The target is a DUF739 domain-containing protein, and the sequence used here may be just one domain of it.

Target sequence: MDYDLLKVKMKKNKVTYETMAKLLGLTLNGFANKINRTNSSGFYVDEANLIRQKLNLSQEEAFTIFFNN

Starting antibody Fv: VH: EVQLLESGGGVVQPGGSLRLSCAASGFTISGHSYNWVRQAPGRGLEWVSAISIYLGTTYYADSVKGRFTISRDNSKNTLYLQMNSLRAEDTAVYYCAKHGYEPFGRVKFEYFEYWGQGTLVTVSS VL: DIVMTQSPLSLPVTPGEPASISCRSSQSLLNFFGFNLLDWYLQKPGQSPQLLIYLASYRFSGVPDRFSGSGSGTDFTLKISRVEAEDVGVYYCMQKLQYPYTFGQGTRLEIK

Predicted complex (target, then binder):
């Protein structure tokens, strides 16, 4: 399952991959691999918590993005 | 296979210093979070310190803050705990622990999956 | 700091009988996503701790199904449906909601 809704929320909030990568302590390529699920990569729950804080997501939005199949 | 091996324990006088090492094998230590957990003789577990994957941020229990420093050396594949100004209450077996991860939905949860065998630090005059 | 309180601290059990261990936290362990950030560990005599249950209720790989975890928020329980000799050791709950991570005092399970 891709992080398609996350990409939408980032675009709406004008948060770039570079900005989010810096927040998470990742390289730009490292962030791109996670958000695109390259080699089954994905965010750790601590990363997900930082992302939802940055984007000011509601609990429902965050759950849909990170836990809904 | 994933292994963690602690070393550097020993007997030291109060006010002394020791550096504990945690050598990793079967994986590269970069890109992971690590913890030190200690257990005084006949007592329970006490979390001591962590180094997180994010920005290399370090965390310490209040009982050791300012005296202990957690670090890692990726070229040696080794985690360290520098212990200064040691006190009798620091006497314990020290474990290093690595997070394992379980997927849930699209994210991964961490837990202490891998523990070393422990190294004993005794602080006595 | 989040205080973790276990009871009982000593638990003698006859083999084949159930056992139950309580763990209470000084504040809710629910994270933003609605998961309980509480794990259970067993330390067998002379061994390093090993994970039994994570996120309050999920058995770690290879843990027998006689172990189960339950509870939410501040009250948590570890149950062993039929105690076996290999279950002897000290059981710890640990919160991982926030640093410093904290353990309960431990529950020593012994065969009587």
């Amino acid at each position: 399952m891709d992080y398609d809704l996350l990409k939408v929320k980032m675009k709406k909030n004008k948060v770039t991959y570079e900005t989010m990568a810096k927040l998470l302590g990742l390289t730009l390529n490292g962030f791109a691999n996670k958000i695109n699920r390259t080699n089954s990569s994905g965010f750790y729950v601590d990363e997900a918590n930082l992302i939802r804080q940055k984007l000011n997501l509601s609990q429902e939005e965050a759950f849909t993005i990170f836990f809904n199949n | 296979e994933v292994q963690l091996l602690e070393s550097g324990g020993g007997v030291v006088q109060p006010g002394g210093s020791l550096r504990l090492s945690c050598a990793a094998s079967g994986f590269t230590i970069s890109g992971h979070s690590y913890n030190w957990v200690r257990q005084a003789p006949g007592r329970g577990l006490e979390w001591v310190s962590a180094i997180s994957i994010y920005l290399g941020t370090t965390y310490y229990a209040d009982s050791v803050k300012g005296r202990f420093t957690i670090s890692r050396d990726n070229s040696k594949n080794t985690l360290y705990l520098q212990m200064n100004s040691l006190r009798a209450e620091d006497t314990a077996v020290y474990y290093c622990a690595k997070h394992g991860y379980e997927p849930f939905g699209r994210v991964k949860f961490e837990y202490f999956e891998y523990w070393g065998q422990g190294t004993l630090v005794t602080v006595s005059s | 700091d989040i205080v973790m309180t276990q009871s009982p601290l000593s638990l003698p059990v006859t083999p084949g009988e159930p056992a139950s261990i309580s763990c209470r936290s000084s504040q809710s362990l629910l994270n933003f996503f609605g998961f309980n950030l509480l794990d259970w560990y067993l330390q067998k005599p002379g061994q390093s701790p090993q994970l039994l249950i994570y996120l309050a209720s999920y058995r770690f790989s290879g843990v027998p199904d006689r172990f189960s975890g339950s509870g939410s928020g501040t009250d948590f329980t570890l149950k062993i449906s039929r105690v076996e000799a290999e279950d002897v050791g000290v059981y710890y709950c640990m919160q991982k909601l926030q640093y410093p991570y904290t353990f309960g005092q431990g529950t020593r399970l012994e065969i009587k």

The site spans helices and loops, taking in target Leu23 to Leu26, Ser41 to Leu50, and a helix carrying Ala62, Phe63, Phe66 and Phe67. At the start, heavy-chain CDR-H2 lies near Gly25 and Glu47, CDR-H3 runs along Phe43 to Val45, and light-chain CDR-L1 sits against the helices. Numbering is sequential along each chain rather than by an antibody scheme. All structures and outcomes here are computed predictions, with no experimental check.

## Mutant 1: heavy-chain 55

Heavy-chain L55R, in CDR-H2, strengthens predicted binding and becomes the working design. Arginine rests against target Gly25 just as leucine does, so the contacts leave the gain unexplained.

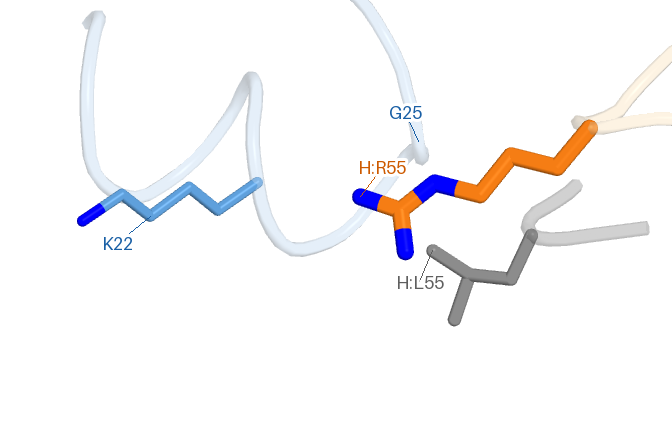
Heavy-chain L55R near target Lys22 and Gly25, with the old side chain gray, the new one orange and target residues blue. Each close-up shows one of several predicted models, with close polar atoms joined by dashes; some don't hold up in repeat predictions, and the text doesn't count them.

## Mutant 2: heavy-chain 55 and 106

Heavy-chain R55W/R106L leaves predicted binding about the same and is not kept. Tryptophan spreads onto target Leu23 and Leu24. In CDR-H3, leucine gives up arginine's side-chain hydrogen bonds to the target backbone, but touches Arg37 and adds a backbone bond to Phe43. Gains and losses may cancel.

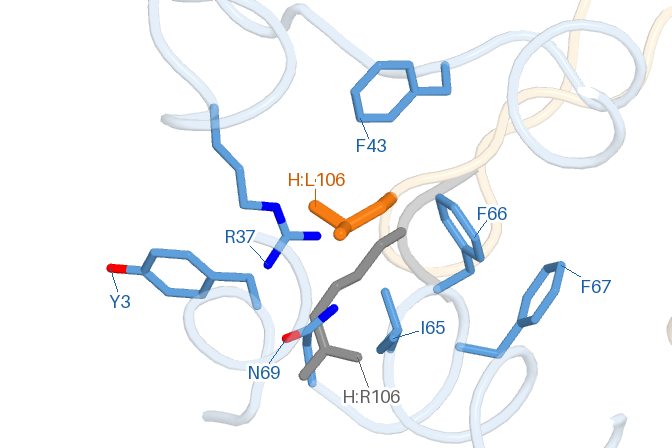
Heavy-chain R106L with target Tyr3, Arg37, Phe43 and Phe66.

## Mutant 3: heavy-chain 106, light-chain 37

With heavy-chain R106G and light-chain L37M, predicted binding is stronger, and both carry forward. Glycine keeps the backbone hydrogen bonds to target Tyr3 and Phe66, while neighboring heavy-chain Val107 gains contact with Val45. Neither light-chain residue touches the target steadily. Arginine's side-chain bonds appear dispensable, although either mutation could supply the gain.

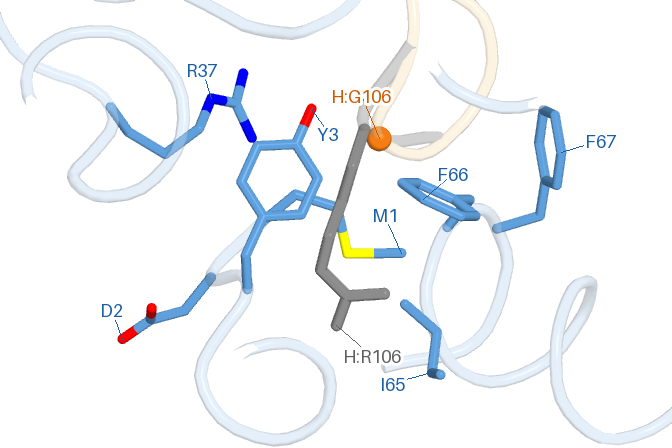
Heavy-chain R106G with target Asp2, Tyr3, Ile65 and Phe66.

## Mutant 4: heavy-chain 53 and 109

Heavy-chain I53A/F109Y gives stronger predicted binding and joins the working design. Alanine loses contact with target Tyr44, and tyrosine leaves Phe67 and only grazes Val45. However, heavy-chain Phe104 now meets target Phe67, Val107 meets Phe43, and Lys108 bonds to the Ser40 backbone. The benefit may come from CDR-H3 settling differently.

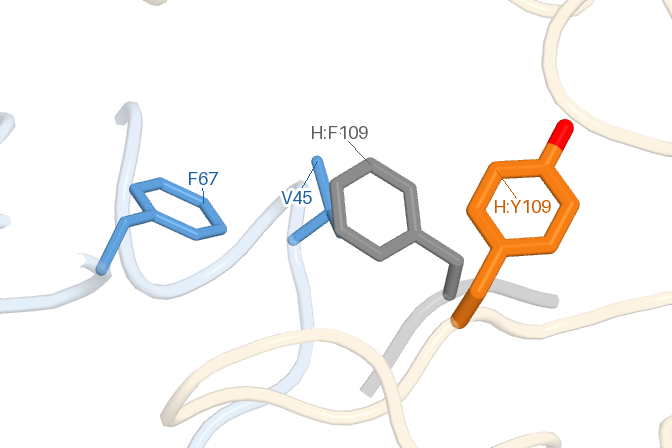
Heavy-chain F109Y with target Val45 and Phe67.

## Mutant 5: heavy-chain 54, light-chain 31 and 34

Heavy-chain Y54N with light-chain N31D/G34L strengthens predicted binding, and all three are kept. Where tyrosine only brushes target Gly25, asparagine contacts Leu26 and hydrogen-bonds to Glu47, its amide suiting the carboxylate. Light-chain Leu34 adds a nonpolar contact with target Phe63, while Asp31, like asparagine before it, just grazes Val45. This mutant cannot divide the credit.

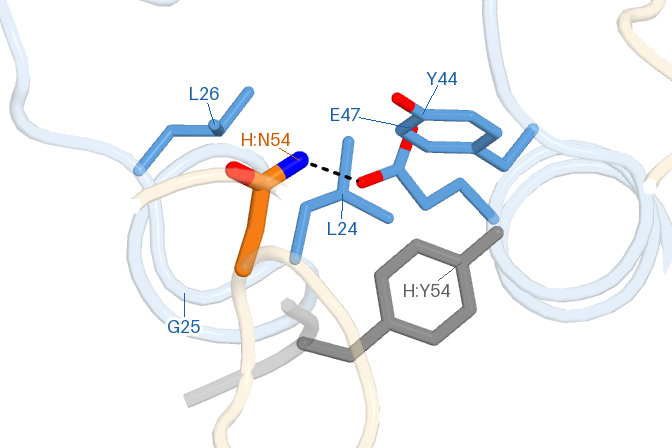
Heavy-chain Y54N near target Leu26 and Glu47, with the old binder laid onto the new pose.

## Mutant 6: heavy-chain 31

Predicted binding hardly changes with heavy-chain G31V, in CDR-H1, so glycine stays. The backbone hydrogen bond to target Tyr44 disappears, but heavy-chain His32 picks up Tyr44 and Asp46, perhaps compensating.

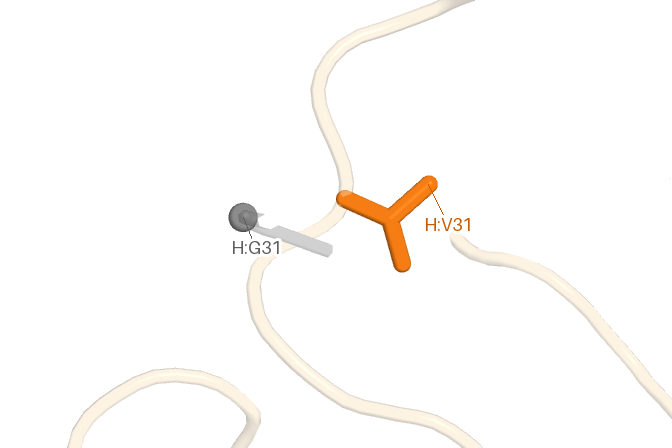
Heavy-chain G31V, with the old binder laid onto the new pose and no target residue close enough to draw.

## Mutant 7: heavy-chain 31, 101 and 105

Heavy-chain G31V/Y101F/G105S weakens predicted binding and is dropped. Valine again loses the bond to target Tyr44, phenylalanine keeps its ring against that residue, and serine adds a bond to the Phe67 backbone. Heavy-chain Lys108 loses its bond to target Ser41. Since G31V alone is neutral, the cost probably involves the CDR-H3 mutations.

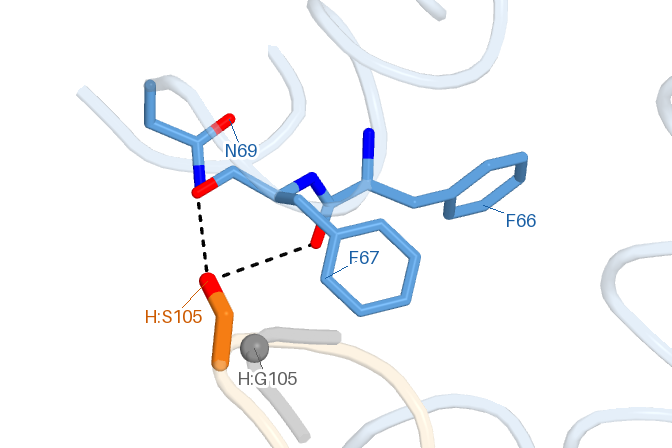
Heavy-chain G105S with target Phe66, Phe67 and Asn69.

## Mutant 8: heavy-chain 54, light-chain 31

Pairing heavy-chain N54F with light-chain D31Y makes predicted binding far weaker, and neither is kept. Phenylalanine lies against target Gly25 and Leu26 but cannot hydrogen-bond to Glu47. Tyrosine gains bonds to target Asp46 and Asn49, yet heavy-chain Gly31 and Ala53 let go of Tyr44. The new contacts apparently fail to repay what is lost.

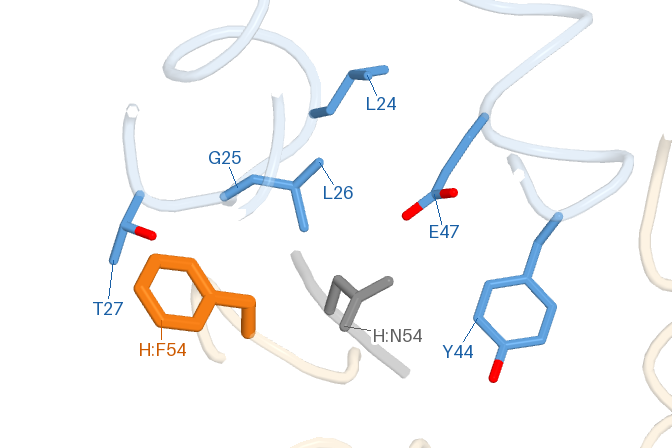
Heavy-chain N54F with target Gly25, Leu26 and Glu47.

## Mutant 9: heavy-chain 106 and 109, light-chain 37

Heavy-chain G106R/Y109F with light-chain M37L restores three starting residues, and predicted binding is far weaker. Arginine regains bonds to the target backbone but lacks glycine's pairing with Phe43. Phenylalanine recovers target Phe67, and leucine loses methionine's faint touch on Val45. The working design stands, with Gly106, Tyr109 and Met37 supported as a group.

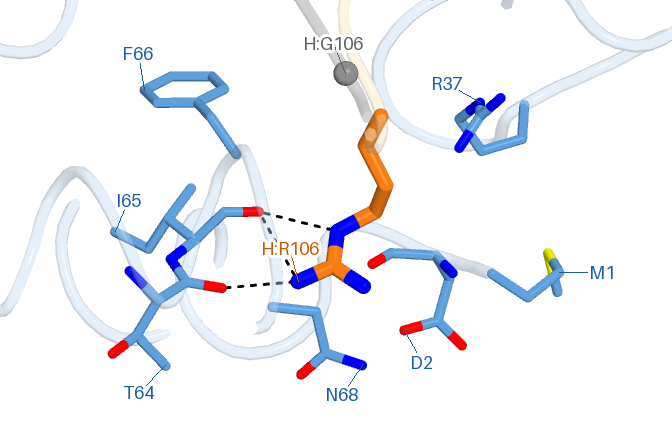
Heavy-chain G106R with target Asp2, Thr64, Ile65 and Phe66.

## Mutant 10: heavy-chain 106, light-chain 32

Predicted binding weakens with heavy-chain G106V and light-chain F32K, so both are set aside. Valine preserves the backbone pairing and adds contact with target Met1. Lysine loses phenylalanine's hold on target Gln59 and Ala62 and brings a positive charge close to Arg52. Repulsion is a plausible cause, though it is not isolated.

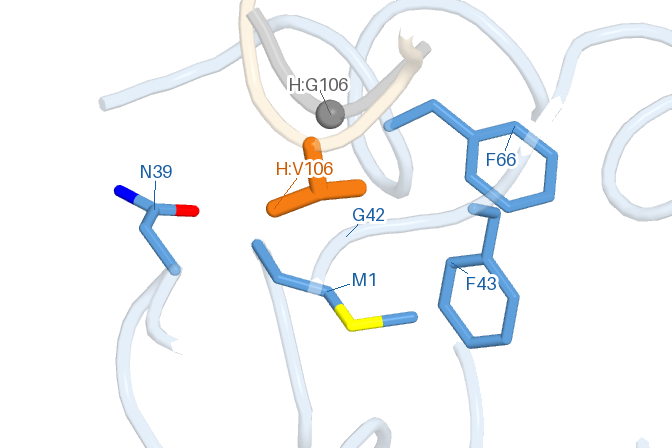
Heavy-chain G106V with target Met1, Phe43 and Phe66.

## Mutant 11: light-chain 33 and 35

Light-chain F33W/F35V is predicted to bind more weakly and is not adopted. Tryptophan reaches more of the target and bonds to Asn49, but valine loses Phe67. Heavy-chain Gly106 also loses its bond to target Phe43. The larger ring may disturb CDR-H3, or the shorter valine may leave Phe67 poorly covered.

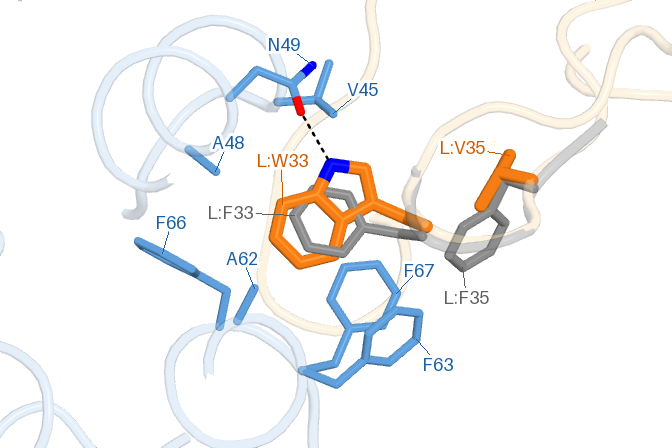
Light-chain F33W/F35V with target Ala48, Asn49, Phe66 and Phe67.

## Mutant 12: light-chain 31

The lone reversion light-chain D31N weakens predicted binding, so aspartate stays. Both residues only skim target Val45, but heavy-chain Gly31 and Lys108 lose their bonds to target Tyr44 and Ser41, respectively. Aspartate's advantage may be indirect, since its own contacts do not explain it.

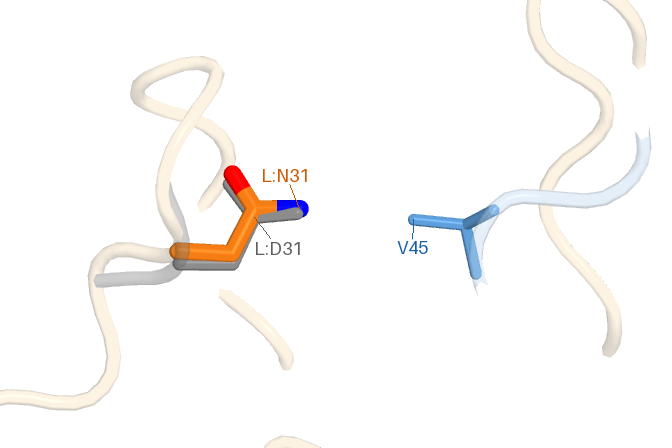
Light-chain D31N beside target Val45.

## Mutant 13: heavy-chain 53, light-chain 33

Heavy-chain A53P with light-chain F33I gives far weaker predicted binding and is discarded. Proline loses target Tyr44. Isoleucine touches only Phe63, leaving the patch of Ala48, Ala62, Phe66 and Phe67 that phenylalanine covers. A branched side chain probably fits this patch poorly, though proline may also strain CDR-H2.

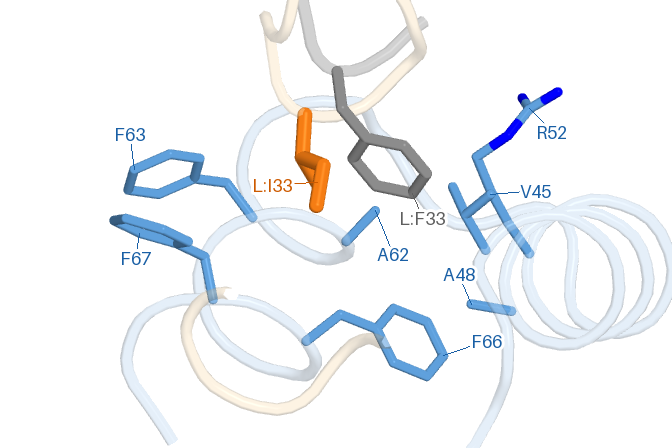
Light-chain F33I with target Ala48, Ala62, Phe63, Phe66 and Phe67.

## Mutant 14: heavy-chain 101 and 108

With heavy-chain Y101P/K108L, predicted binding is much weaker, and the working design is unchanged. Both new residues still touch target Tyr44. Leucine keeps the backbone pairing with Phe43 and Val45 and removes a like charge near Lys34, but forfeits the bond to Ser41. That loss, or proline's constraint on the loop, could outweigh the electrostatic relief.

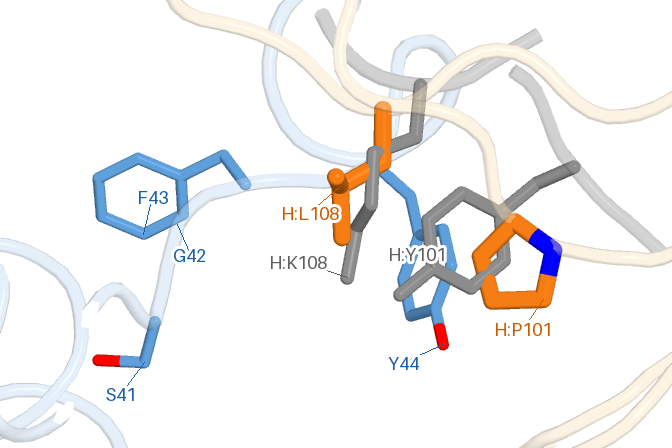
Heavy-chain Y101P/K108L with target Ser41, Gly42, Phe43 and Tyr44.

## Mutant 15: heavy-chain 54 and 109

Heavy-chain N54Q/Y109R sharply weakens predicted binding and is not kept. The antibody cannot be placed reliably, so the new contacts are unknown. Glutamine may be too long to copy asparagine's bond to target Glu47, and arginine puts a charge where tyrosine now meets nonpolar Val45.

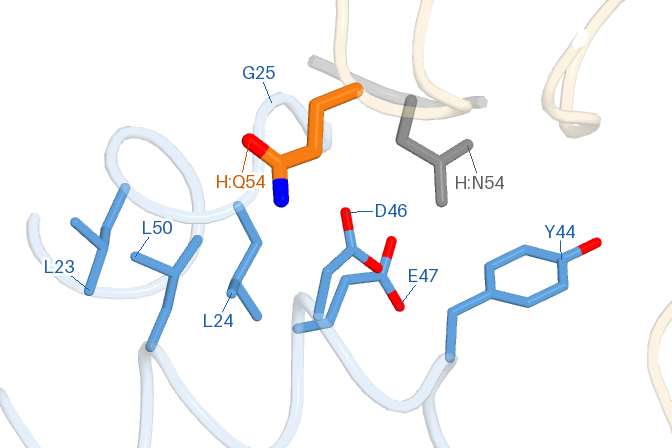
Heavy-chain N54Q near target Tyr44, Asp46 and Glu47, with the mutant laid onto the earlier design's pose.

## Mutant 16: light-chain 33

Light-chain F33M yields weaker predicted binding, so phenylalanine remains. Methionine holds target Phe66 and Phe67 but loses Ala48 and Ala62. This single mutation suggests that the patch needs a particular shape as well as a hydrophobic side chain.

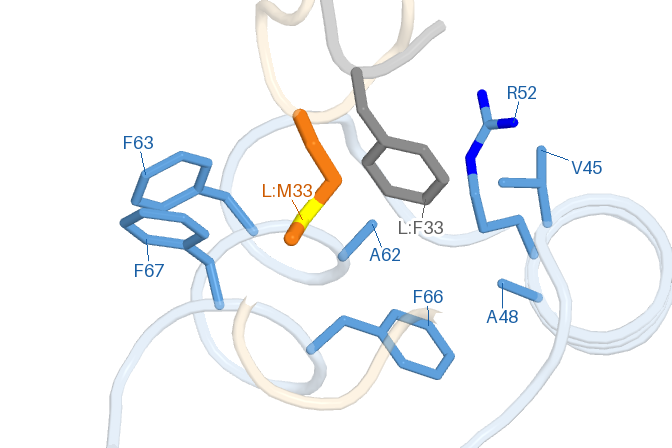
Light-chain F33M with target Ala48, Ala62, Phe66 and Phe67.

## Mutant 17: heavy-chain 109

Predicted binding is far weaker with heavy-chain Y109H, and tyrosine is retained. Histidine still contacts target Val45, but heavy-chain Gly106 loses its bond to Phe43 and Val107 leaves Ala48. Tyrosine may help seat the surrounding loop.

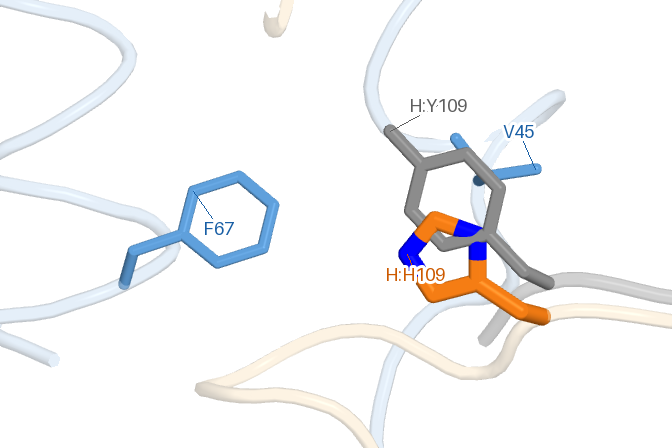
Heavy-chain Y109H with target Val45 and Phe67.

## Mutant 18: heavy-chain 31

Heavy-chain G31W makes little difference to predicted binding and is not adopted. Tryptophan only grazes target Tyr44, replacing glycine's backbone bond, and heavy-chain Ala53 loses its Tyr44 contact too. As with valine, these losses seem tolerable.

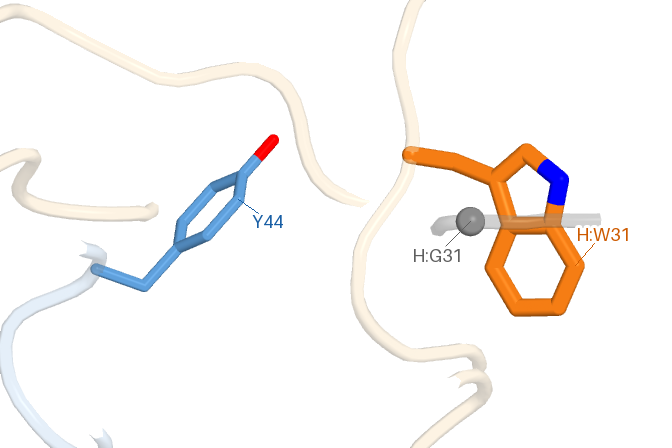
Heavy-chain G31W beside target Tyr44, with the old binder laid onto the new pose.

## The resulting design

The best design is mutant 5, which carries heavy-chain I53A/Y54N/L55R/R106G/F109Y and light-chain N31D/G34L/L37M. Its predicted binding is far stronger than that of the starting antibody, and its interface is modelled with confidence.

Final sequence: VH: EVQLLESGGGVVQPGGSLRLSCAASGFTISGHSYNWVRQAPGRGLEWVSAISANRGTTYYADSVKGRFTISRDNSKNTLYLQMNSLRAEDTAVYYCAKHGYEPFGGVKYEYFEYWGQGTLVTVSS VL: DIVMTQSPLSLPVTPGEPASISCRSSQSLLDFFLFNMLDWYLQKPGQSPQLLIYLASYRFSGVPDRFSGSGSGTDFTLKISRVEAEDVGVYYCMQKLQYPYTFGQGTRLEIK

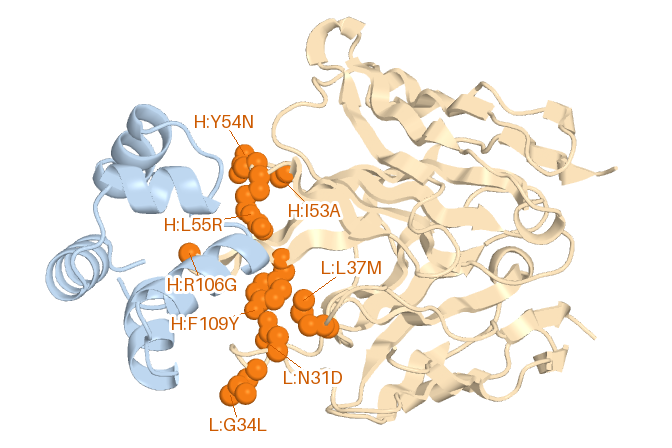
The whole final complex, with the target pale blue, the binder pale orange and side chains that differ from the start as orange spheres.

## What the target wants

The predictions favor a heavy-chain CDR-H3 whose Gly106 and Lys108 pair with the backbone of target Phe43, Val45 and Phe66, with nonpolar Val107 between them. They prefer tyrosine at heavy-chain 109, where histidine alone is very costly. In CDR-H2 they favor small Ala53, a short hydrogen-bond donor at 54 facing target Glu47, and arginine over leucine at 55. The preferences at 53, 54, 106 and 108 rest on combined mutations. Heavy-chain 31 tolerates both small and bulky residues.

On the light chain, the predictions favor Asp31 and a hydrophobic run of Phe32, Phe33, Leu34 and Phe35 over the target helices, with the clearest case for Phe33. They argue against replacing that ring and, less directly, against a positive charge beside target Arg52, proline at heavy-chain 53 or 101, and losing the bonds to target Ser41 and Glu47. Extra contacts from a larger side chain are no guarantee of stronger predicted binding.